Side-chain substitutions in a minibinder against a RelE family toxin

The target was a type II toxin-antitoxin system RelE family toxin from Sutterellaceae, possibly one domain of it: MATPVYQVSFSPEFEEKFNSLPVDIQAAAGKAIQKLLQGLHTSIRLHRYASVQPPYWVFDALSNHSYQISCRREENTFTLLDIGTHKQIEKRSRK

The starting binder was a helical protein of 86 residues: SIEEEIKIGLILVRIFKFFLRYLMHKANKKQIKKADKYIRILSEIQKKFKGYLNKGEGTRAEKIQTLKDLLAVLKAIRQLKKAVDQ

In silico complex, binder last:
Amino acid sequence: MATPVYQVSFSPEFEEKFNSLPVDIQAAAGKAIQKLLQGLHTSIRLHRYASVQPPYWVFDALSNHSYQISCRREENTFTLLDIGTHKQIEKRSRK
Amino acid sequence: SIEEEIKIGLILVRIFKFFLRYLMHKANKKQIKKADKYIRILSEIQKKFKGYLNKGEGTRAEKIQTLKDLLAVLKAIRQLKKAVDQ
């Protein structure tokens, strides 16, 4: 059987940013995380962003691409690291 | 659909339970008691949601009320965060 079982965990940094967002964005992010766990990765544009060091994985929290979620991926396990605009995530990922 | 909203709600329960435990590290004794209360409320909502999805339980009105209960506790959690941050 080759059906993947995806898992997700949440970093403190992700929790801090998520809890400061408007409720409608929180709900949309919840839907995107559900799609991540369902394996619908193309629909949320899950991809590795390697234009910075270190590289990170990222997917859309909103269909209009205005908000993204960054994560660390280890096989089928995702640790959510940040949520924000593309520029916000990129700026905060420089450590 | 209401079933999709309940599934999204389960994800939100997980996020906010983790957030409450994180918040407790910065909170005073009264705030810790509130956070623990909200964790218990989220756990009861989680149990109801799982029953709705896995056992076909609940009327539409009950499912809607449980979603409203979730929104109310999320609002309370935001107020607790503001208090802890002060």
């Amino acid at each position: 059987m080759a059906t993947p079982v995806y898992q997700v965990s949440f970093s403190p940094e992700f929790e801090e940013k998520f809890n400061s967002l408007p409720v409608d964005i929180q709900a949309a992010a919840g839907k995107a995380i559900q799609k991540l766990l369902q394996g619908l990765h193309t629909s949320i544009r899950l991809h590795r962003y390697a234009s910075v060091q270190p590289p990170y994985w990222v997917f859309d929290a909103l269909s209009n691409h205005s908000y993204q979620i960054s994560c660390r991926r280890e096989e089928n396990t995702f640790t959510l690291l940040d949520i924000g605009t593309h520029k916000q995530i990129e700026k905060r990922s420089r450590k | 659909s209401i079933e999709e909203e309940i599934k999204i709600g389960l994800i939100l329960v997980r996020i906010f339970k983790f957030f409450l435990r994180y918040l407790m590290h910065k909170a005073n004794k009264k705030q810790i008691k509130k956070a623990d209360k909200y964790i218990r409320i989220l756990s009861e909502i989680q149990k109801k949601f799982k029953g709705y999805l896995n056992k076909g339980e609940g009327t539409r009105a009950e499912k809607i009320q449980t979603l409203k209960d979730l929104l109310a506790v999320l609002k309370a959690i935001r107020q607790l965060k503001k208090a802890v941050d002060q």

The site on the target was mostly helical. One stretch offered Pro12, the acidic pair Glu15 and Glu16, then Phe18, Asn19 and Ser20. A short loop led into a second stretch, from Val23 through Gly30 and Lys31 to Gln38, and a strand supplied Val8 and Phe10. All structures and effects on binding described here were a prediction model's estimates, presumably reasonable but never measured.

Each mutant was made from the parent sequence, meaning the best design up to that point, and only improvements were carried forward.

When Lys75 to Glu was introduced into the binder's third helix, predicted binding held about steady. Neither the starting design nor the mutant could be placed reliably on the target, so there were no contacts from which to interpret the charge reversal. Lys75 stayed.

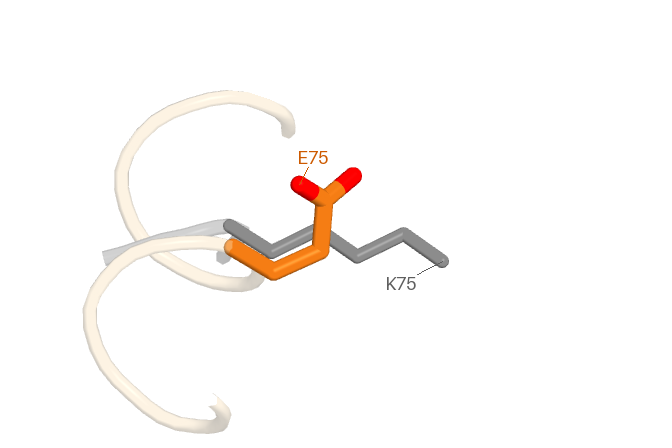
Binder Lys75 to Glu, with the old side chain gray and the new one orange; target residues, blue in close-ups, are too distant to appear here. Throughout, dashed lines are the polar contacts of just the one model drawn; the description keeps to bonds found in a majority of the models.

After Phe18 to Ser in the binder's first helix, the predicted affinity was higher. The complex now had a credible arrangement, in which Ser18 formed a hydrogen bond to target Glu15. A small hydroxyl group plausibly suited this acidic neighbor better than a bulky nonpolar ring. This mutant became the parent sequence.

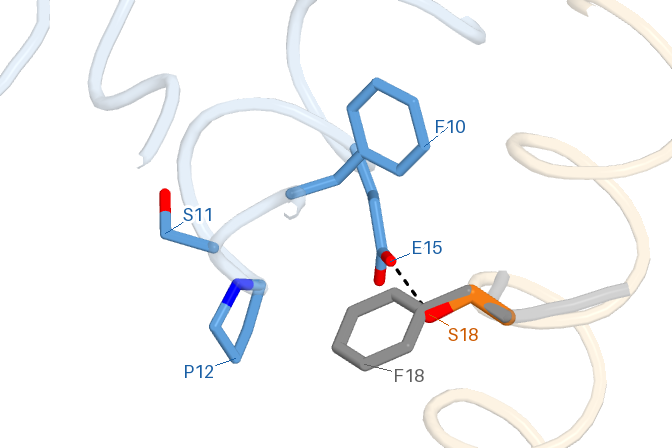
Binder Phe18 to Ser, with target Phe10, Ser11, Pro12 and Glu15.

The Arg14 to Ile mutant was predicted to bind less strongly. From the first helix, arginine had rested against target Phe10 and hydrogen-bonded to the backbone of target Val8. Isoleucine, shorter and with no side-chain donor, only grazed Phe10. Binder Glu4 also lost its salt bridge to target Lys31, and binder Ile11 its contact with target Gly30.

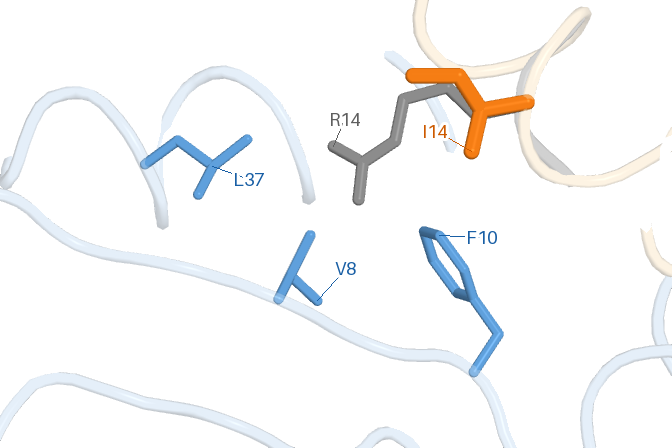
Binder Arg14 to Ile, with target Val8, Phe10 and Leu37.

When Tyr22 to Arg was introduced farther along the first helix, modelled binding improved. Tyrosine had lain against target Pro12 and Glu16. Arginine kept the Pro12 contact and added a salt bridge to target Glu15, which apparently outweighed the loss of a bridge between binder Lys26 and target Glu16. Arg22 joined Ser18 in the parent sequence.

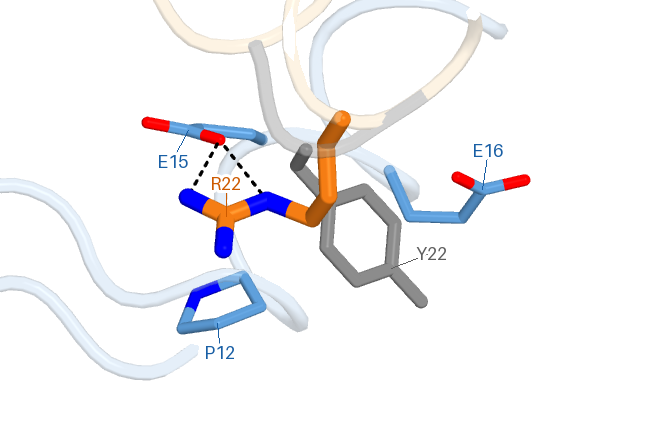
Binder Tyr22 to Arg, with target Pro12, Glu15 and Glu16.

After Arg22 to Ile, the computed affinity was far lower. Where arginine had engaged target Pro12 and Glu15, the mutant had no dependable placement at all. A branched hydrocarbon cannot pair with a carboxylate, which may have been much of the problem.

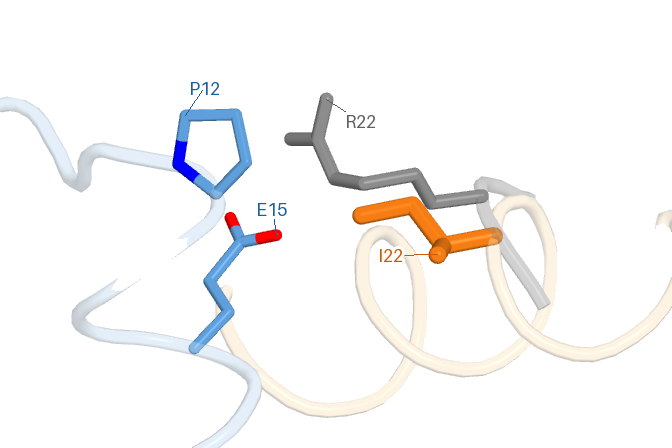
Binder Arg22 to Ile, with target Pro12 and Glu15.

The Lys7 to Arg mutant was expected to bind about as strongly as the parent sequence. Lysine, early in the first helix, had leaned on target Gln34, whereas arginine only brushed it. The looser contact seemed to matter little, and Lys7 was retained.

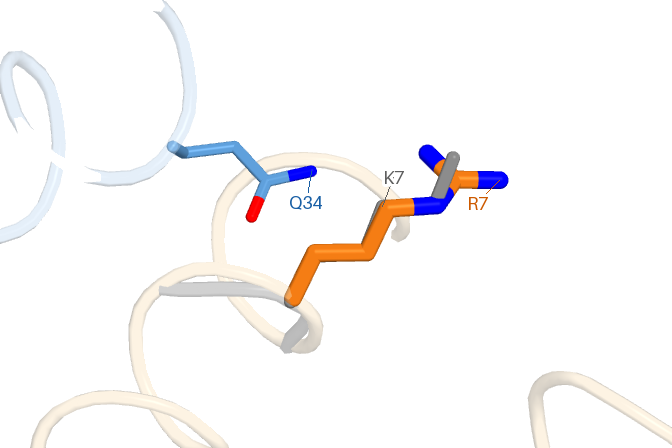
Binder Lys7 to Arg, with target Gln34.

When Arg22 to Leu was introduced, predicted binding declined sharply. Arginine's contacts with target Pro12 and Glu15 again gave way to an uncertain complex. Leucine fits helices better than isoleucine does, so the shared result pointed toward missing polar chemistry more than toward poor helix formation.

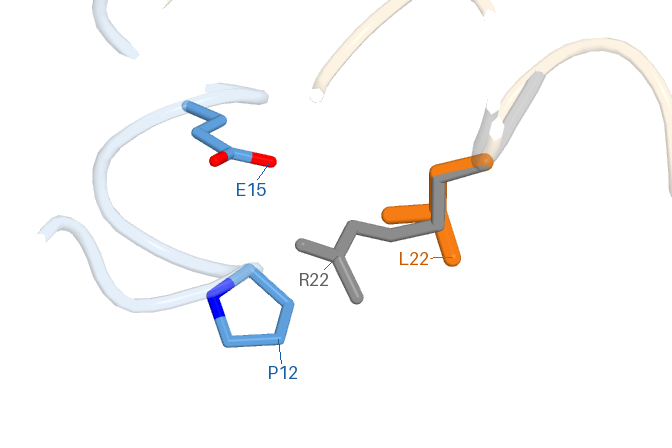
Binder Arg22 to Leu, with the mutant laid onto the parent's pose beside target Pro12 and Glu15.

After Arg22 to Lys, the predicted affinity was lower. Lysine preserved both the contact with target Pro12 and the salt bridge to target Glu15, so the contacts alone did not explain the decline. Arginine's broad guanidinium group may have offered better hydrogen-bond geometry. Still, lysine cost less than isoleucine or leucine had.

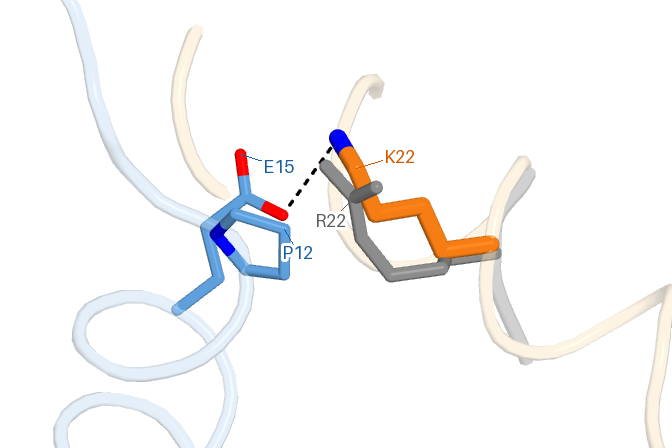
Binder Arg22 to Lys, with target Pro12 and Glu15.

The Arg14 to Ala mutant bound less strongly in the prediction. Like isoleucine, alanine gave up the hydrogen bond to the backbone of target Val8 and scarcely reached target Phe10. Two nonpolar side chains of different sizes had now behaved alike, suggesting that this position needed arginine's reach, its donor groups or both.

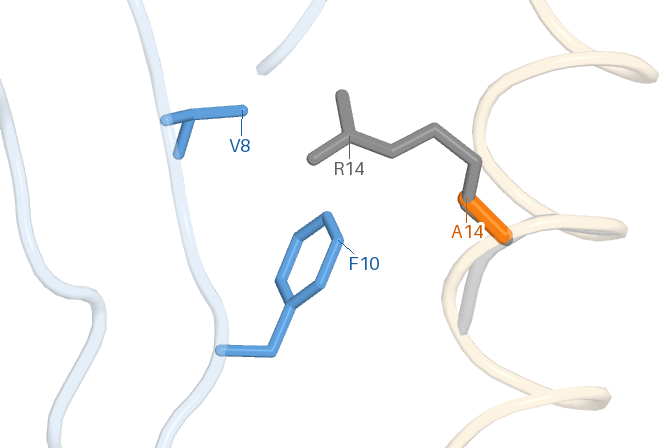
Binder Arg14 to Ala, with target Val8 and Phe10.

When Ile8 to Ala was introduced into the first helix, computed binding improved. Alanine sat against target Gly30 and Lys31, as isoleucine had, and binder Glu5 gained a salt bridge to that lysine. Glycine has no side chain, so a small residue opposite it can let two helices approach closely, and this may have helped the charges meet. Ala8 was carried forward.

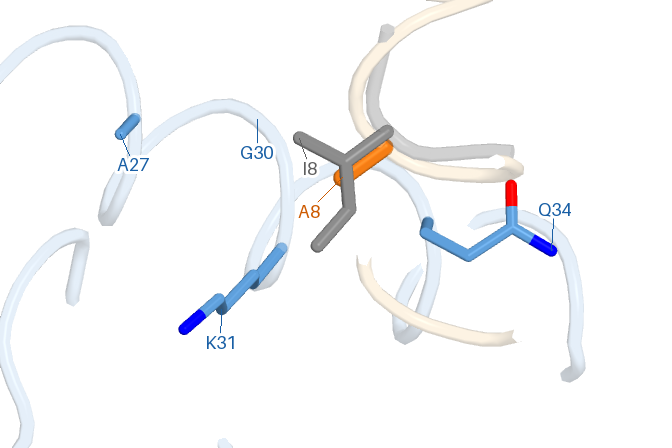
Binder Ile8 to Ala, with target Ala27, Gly30, Lys31 and Gln34.

After Lys75 to Glu was made again, now in the updated parent sequence, the predicted affinity was much lower. Lysine had lightly touched target Val23, while glutamate formed a salt bridge to target Lys31. Those partners lie about two helical turns apart, hinting that the binder had shifted. The earlier neutral result may simply have reflected a design with no settled interface to disturb.

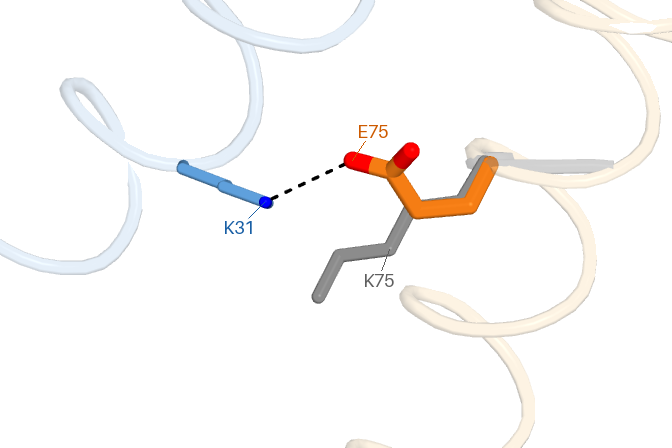
Binder Lys75 to Glu, with the old binder laid onto the new pose beside target Lys31.

The Lys7 to Thr mutant was predicted to bind about as strongly as the parent sequence. Threonine, though shorter and uncharged, maintained the contact with target Gln34. Neither length nor positive charge appeared essential here, and the substitution was not kept.

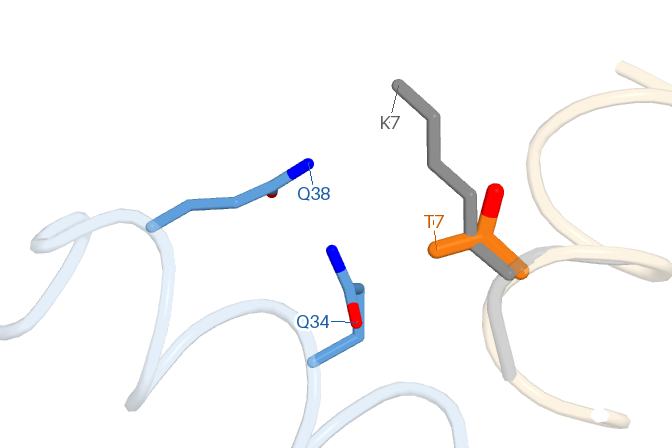
Binder Lys7 to Thr, with target Gln34 and Gln38.

When Ala8 to Trp was introduced, modelled binding fell steeply. Tryptophan touched target Gln34 as well as Gly30 and Lys31, but the bridge from binder Glu5 to target Lys31 disappeared. Alanine, isoleucine and tryptophan together suggested that bulk at this position held the helices apart, even when it reached more of the target.

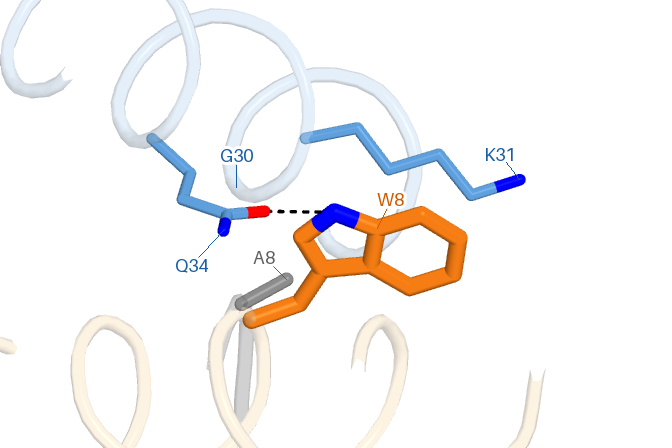
Binder Ala8 to Trp, with target Gly30, Lys31 and Gln34.

After Leu12 to Phe in the middle of the first helix, the computed affinity was far lower. The ring kept leucine's contacts with target Phe18 and Gln26 and added Gly30, while binder Ile11 and Ile15 gained contacts with target Phe10 and Glu15, respectively. However, binder Ala8 parted from target Lys31, and binder Phe16 from target Gln26. This mixed exchange did not clearly account for so large a drop, although the ring may have distorted a close fit.

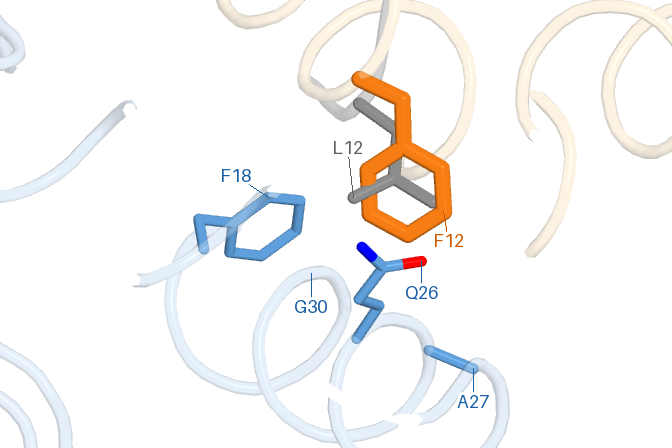
Binder Leu12 to Phe, with target Phe18, Gln26, Ala27 and Gly30.

The Arg22 to Phe mutant was expected to bind far less strongly. Without arginine against target Pro12 and Glu15, the binder's position was once more unresolved. Tyrosine had supported a defined complex in an earlier parent sequence, so a polar tip seemed to be tolerated here, whereas none of the purely nonpolar side chains tried was.

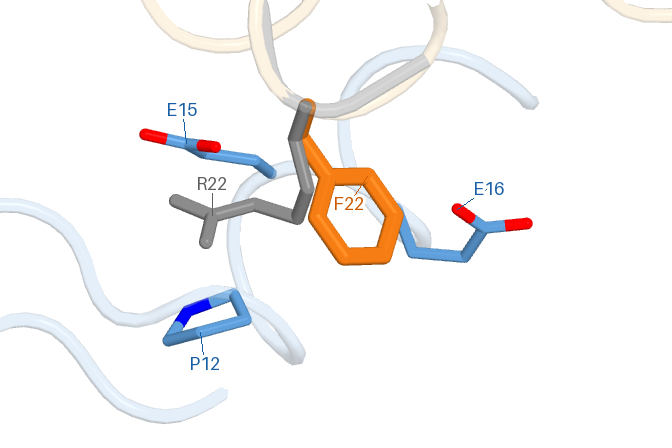
Binder Arg22 to Phe, with the mutant laid onto the parent's pose beside target Pro12, Glu15 and Glu16.

When Phe16 to Ala was introduced into the first helix, predicted binding improved. Phenylalanine had contacted target Phe18, Asn19 and Gln26, while alanine had no consistent partner. The gains lay elsewhere: binder Glu4 hydrogen-bonded to target Gln38, binder Leu12 reached target Gly30, and binder Lys26 regained its bridge to target Glu16, although binder Ala8 lost touch with Gly30. Removing the ring perhaps let the whole helix settle more favorably. Ala16 entered the parent sequence.

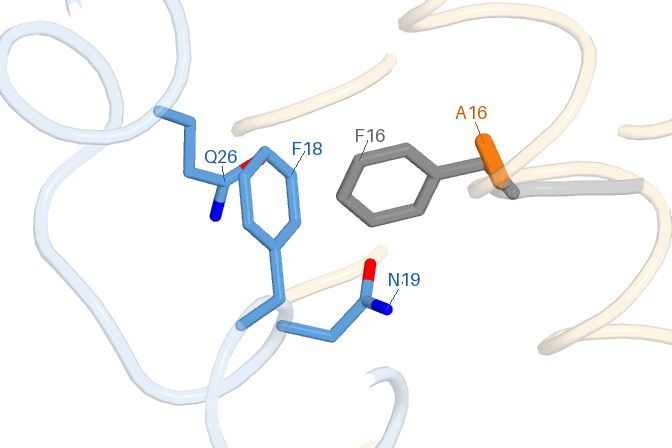
Binder Phe16 to Ala, with target Phe18, Asn19 and Gln26.

After Glu5 to Asp near the start of the first helix, the predicted affinity was about the same. The shorter acid still paired with target Lys31. The bridge between binder Lys26 and target Glu16 was lost at no evident cost, and Glu5 remained in the parent sequence.

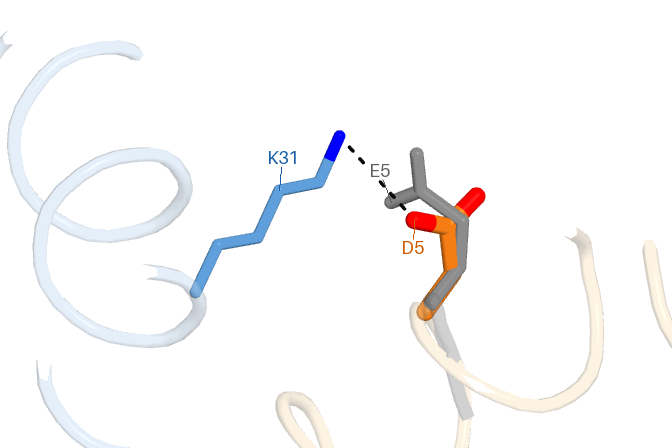
Binder Glu5 to Asp, with target Lys31.

The Ala72 to Glu mutant was computed to bind about as strongly as the parent sequence. Neither side chain at this third-helix position made lasting contact with the target, which probably explained why the added charge mattered so little. Ala72 stayed.

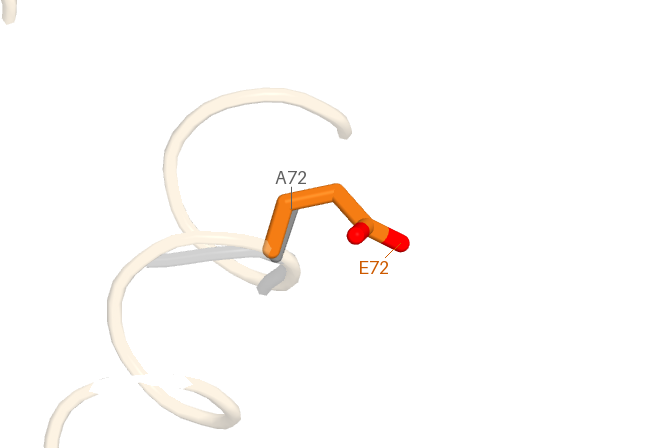
Binder Ala72 to Glu, with no target residue near enough to be drawn.

When Phe19 to Lys was introduced into the first helix, predicted binding declined greatly. The ring had spread across target Glu15, Glu16 and Asn19. Lysine kept the Asn19 contact and formed a salt bridge to Glu16, but binder Lys26 lost its own bridge to that residue. The links from binder Glu4 to target Gln38 and from binder Leu12 to target Gly30 also vanished. Glutamates have nonpolar stems as well as charged tips, and covering them with a flat ring may have been worth more here than pairing a charge.

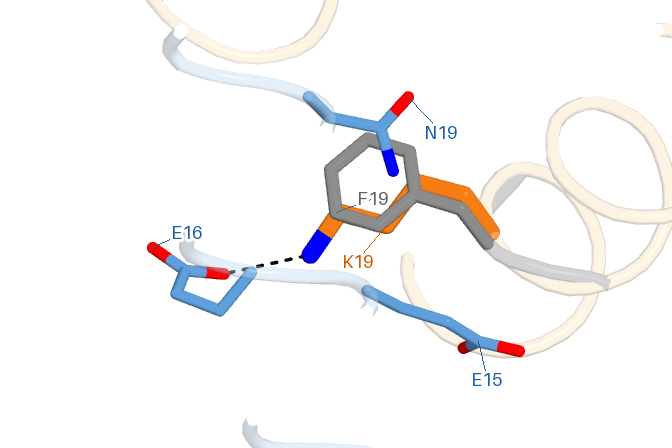
Binder Phe19 to Lys, with target Glu15, Glu16 and Asn19.

The best design overall carried Ile8 to Ala, Phe16 to Ala, Phe18 to Ser and Tyr22 to Arg. Its interface was confidently modelled, and it was predicted to bind far better than the starting design. Its sequence was: SIEEEIKAGLILVRIAKSFLRRLMHKANKKQIKKADKYIRILSEIQKKFKGYLNKGEGTRAEKIQTLKDLLAVLKAIRQLKKAVDQ

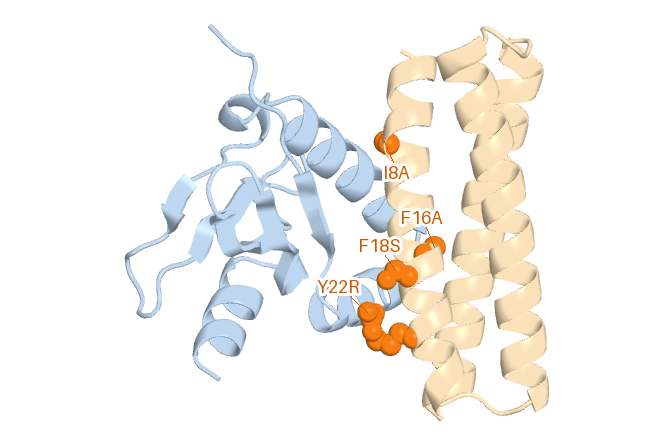
The whole final complex, with the target pale blue, the binder pale orange and the side chains that differ from the start as orange spheres.

Taken together, the predictions favored a first helix with a nonpolar center and polar contacts on either side. In the center, binder Ile11 met target Ile33, Gln34 and Leu37, binder Leu12 met target Phe18 and Gly30, and binder Ile15 met target Phe10 and Phe18, though neither isoleucine was varied. Around them, the preferred binder residues were Arg14 for the target's strand, Ser18 and Arg22 for target Glu15, and Phe19 to lie across the acidic pair. Either acid served at binder position 5, opposite target Lys31, and positions 7 and 72 tolerated the substitutions tried.

The third helix added a less thoroughly tested patch. Binder Leu71, Leu74 and Lys75 gathered around target Val23, binder Arg78 hydrogen-bonded to the backbone of target Ser20 and Leu21, and binder Lys81 paired with target Glu16, although binder Asp85 brought a like charge close to that same glutamate.

The predictions also favored leaving room, with alanine at binder positions 8 and 16 and leucine over phenylalanine at 12. They argued against nonpolar replacements for Arg14 or Arg22, phenylalanine at 18, lysine at 19 and glutamate at 75. Against this target, an added contact or salt bridge was no guarantee of better predicted binding, and the favored side chains were those that appeared to let the rest of the interface fit.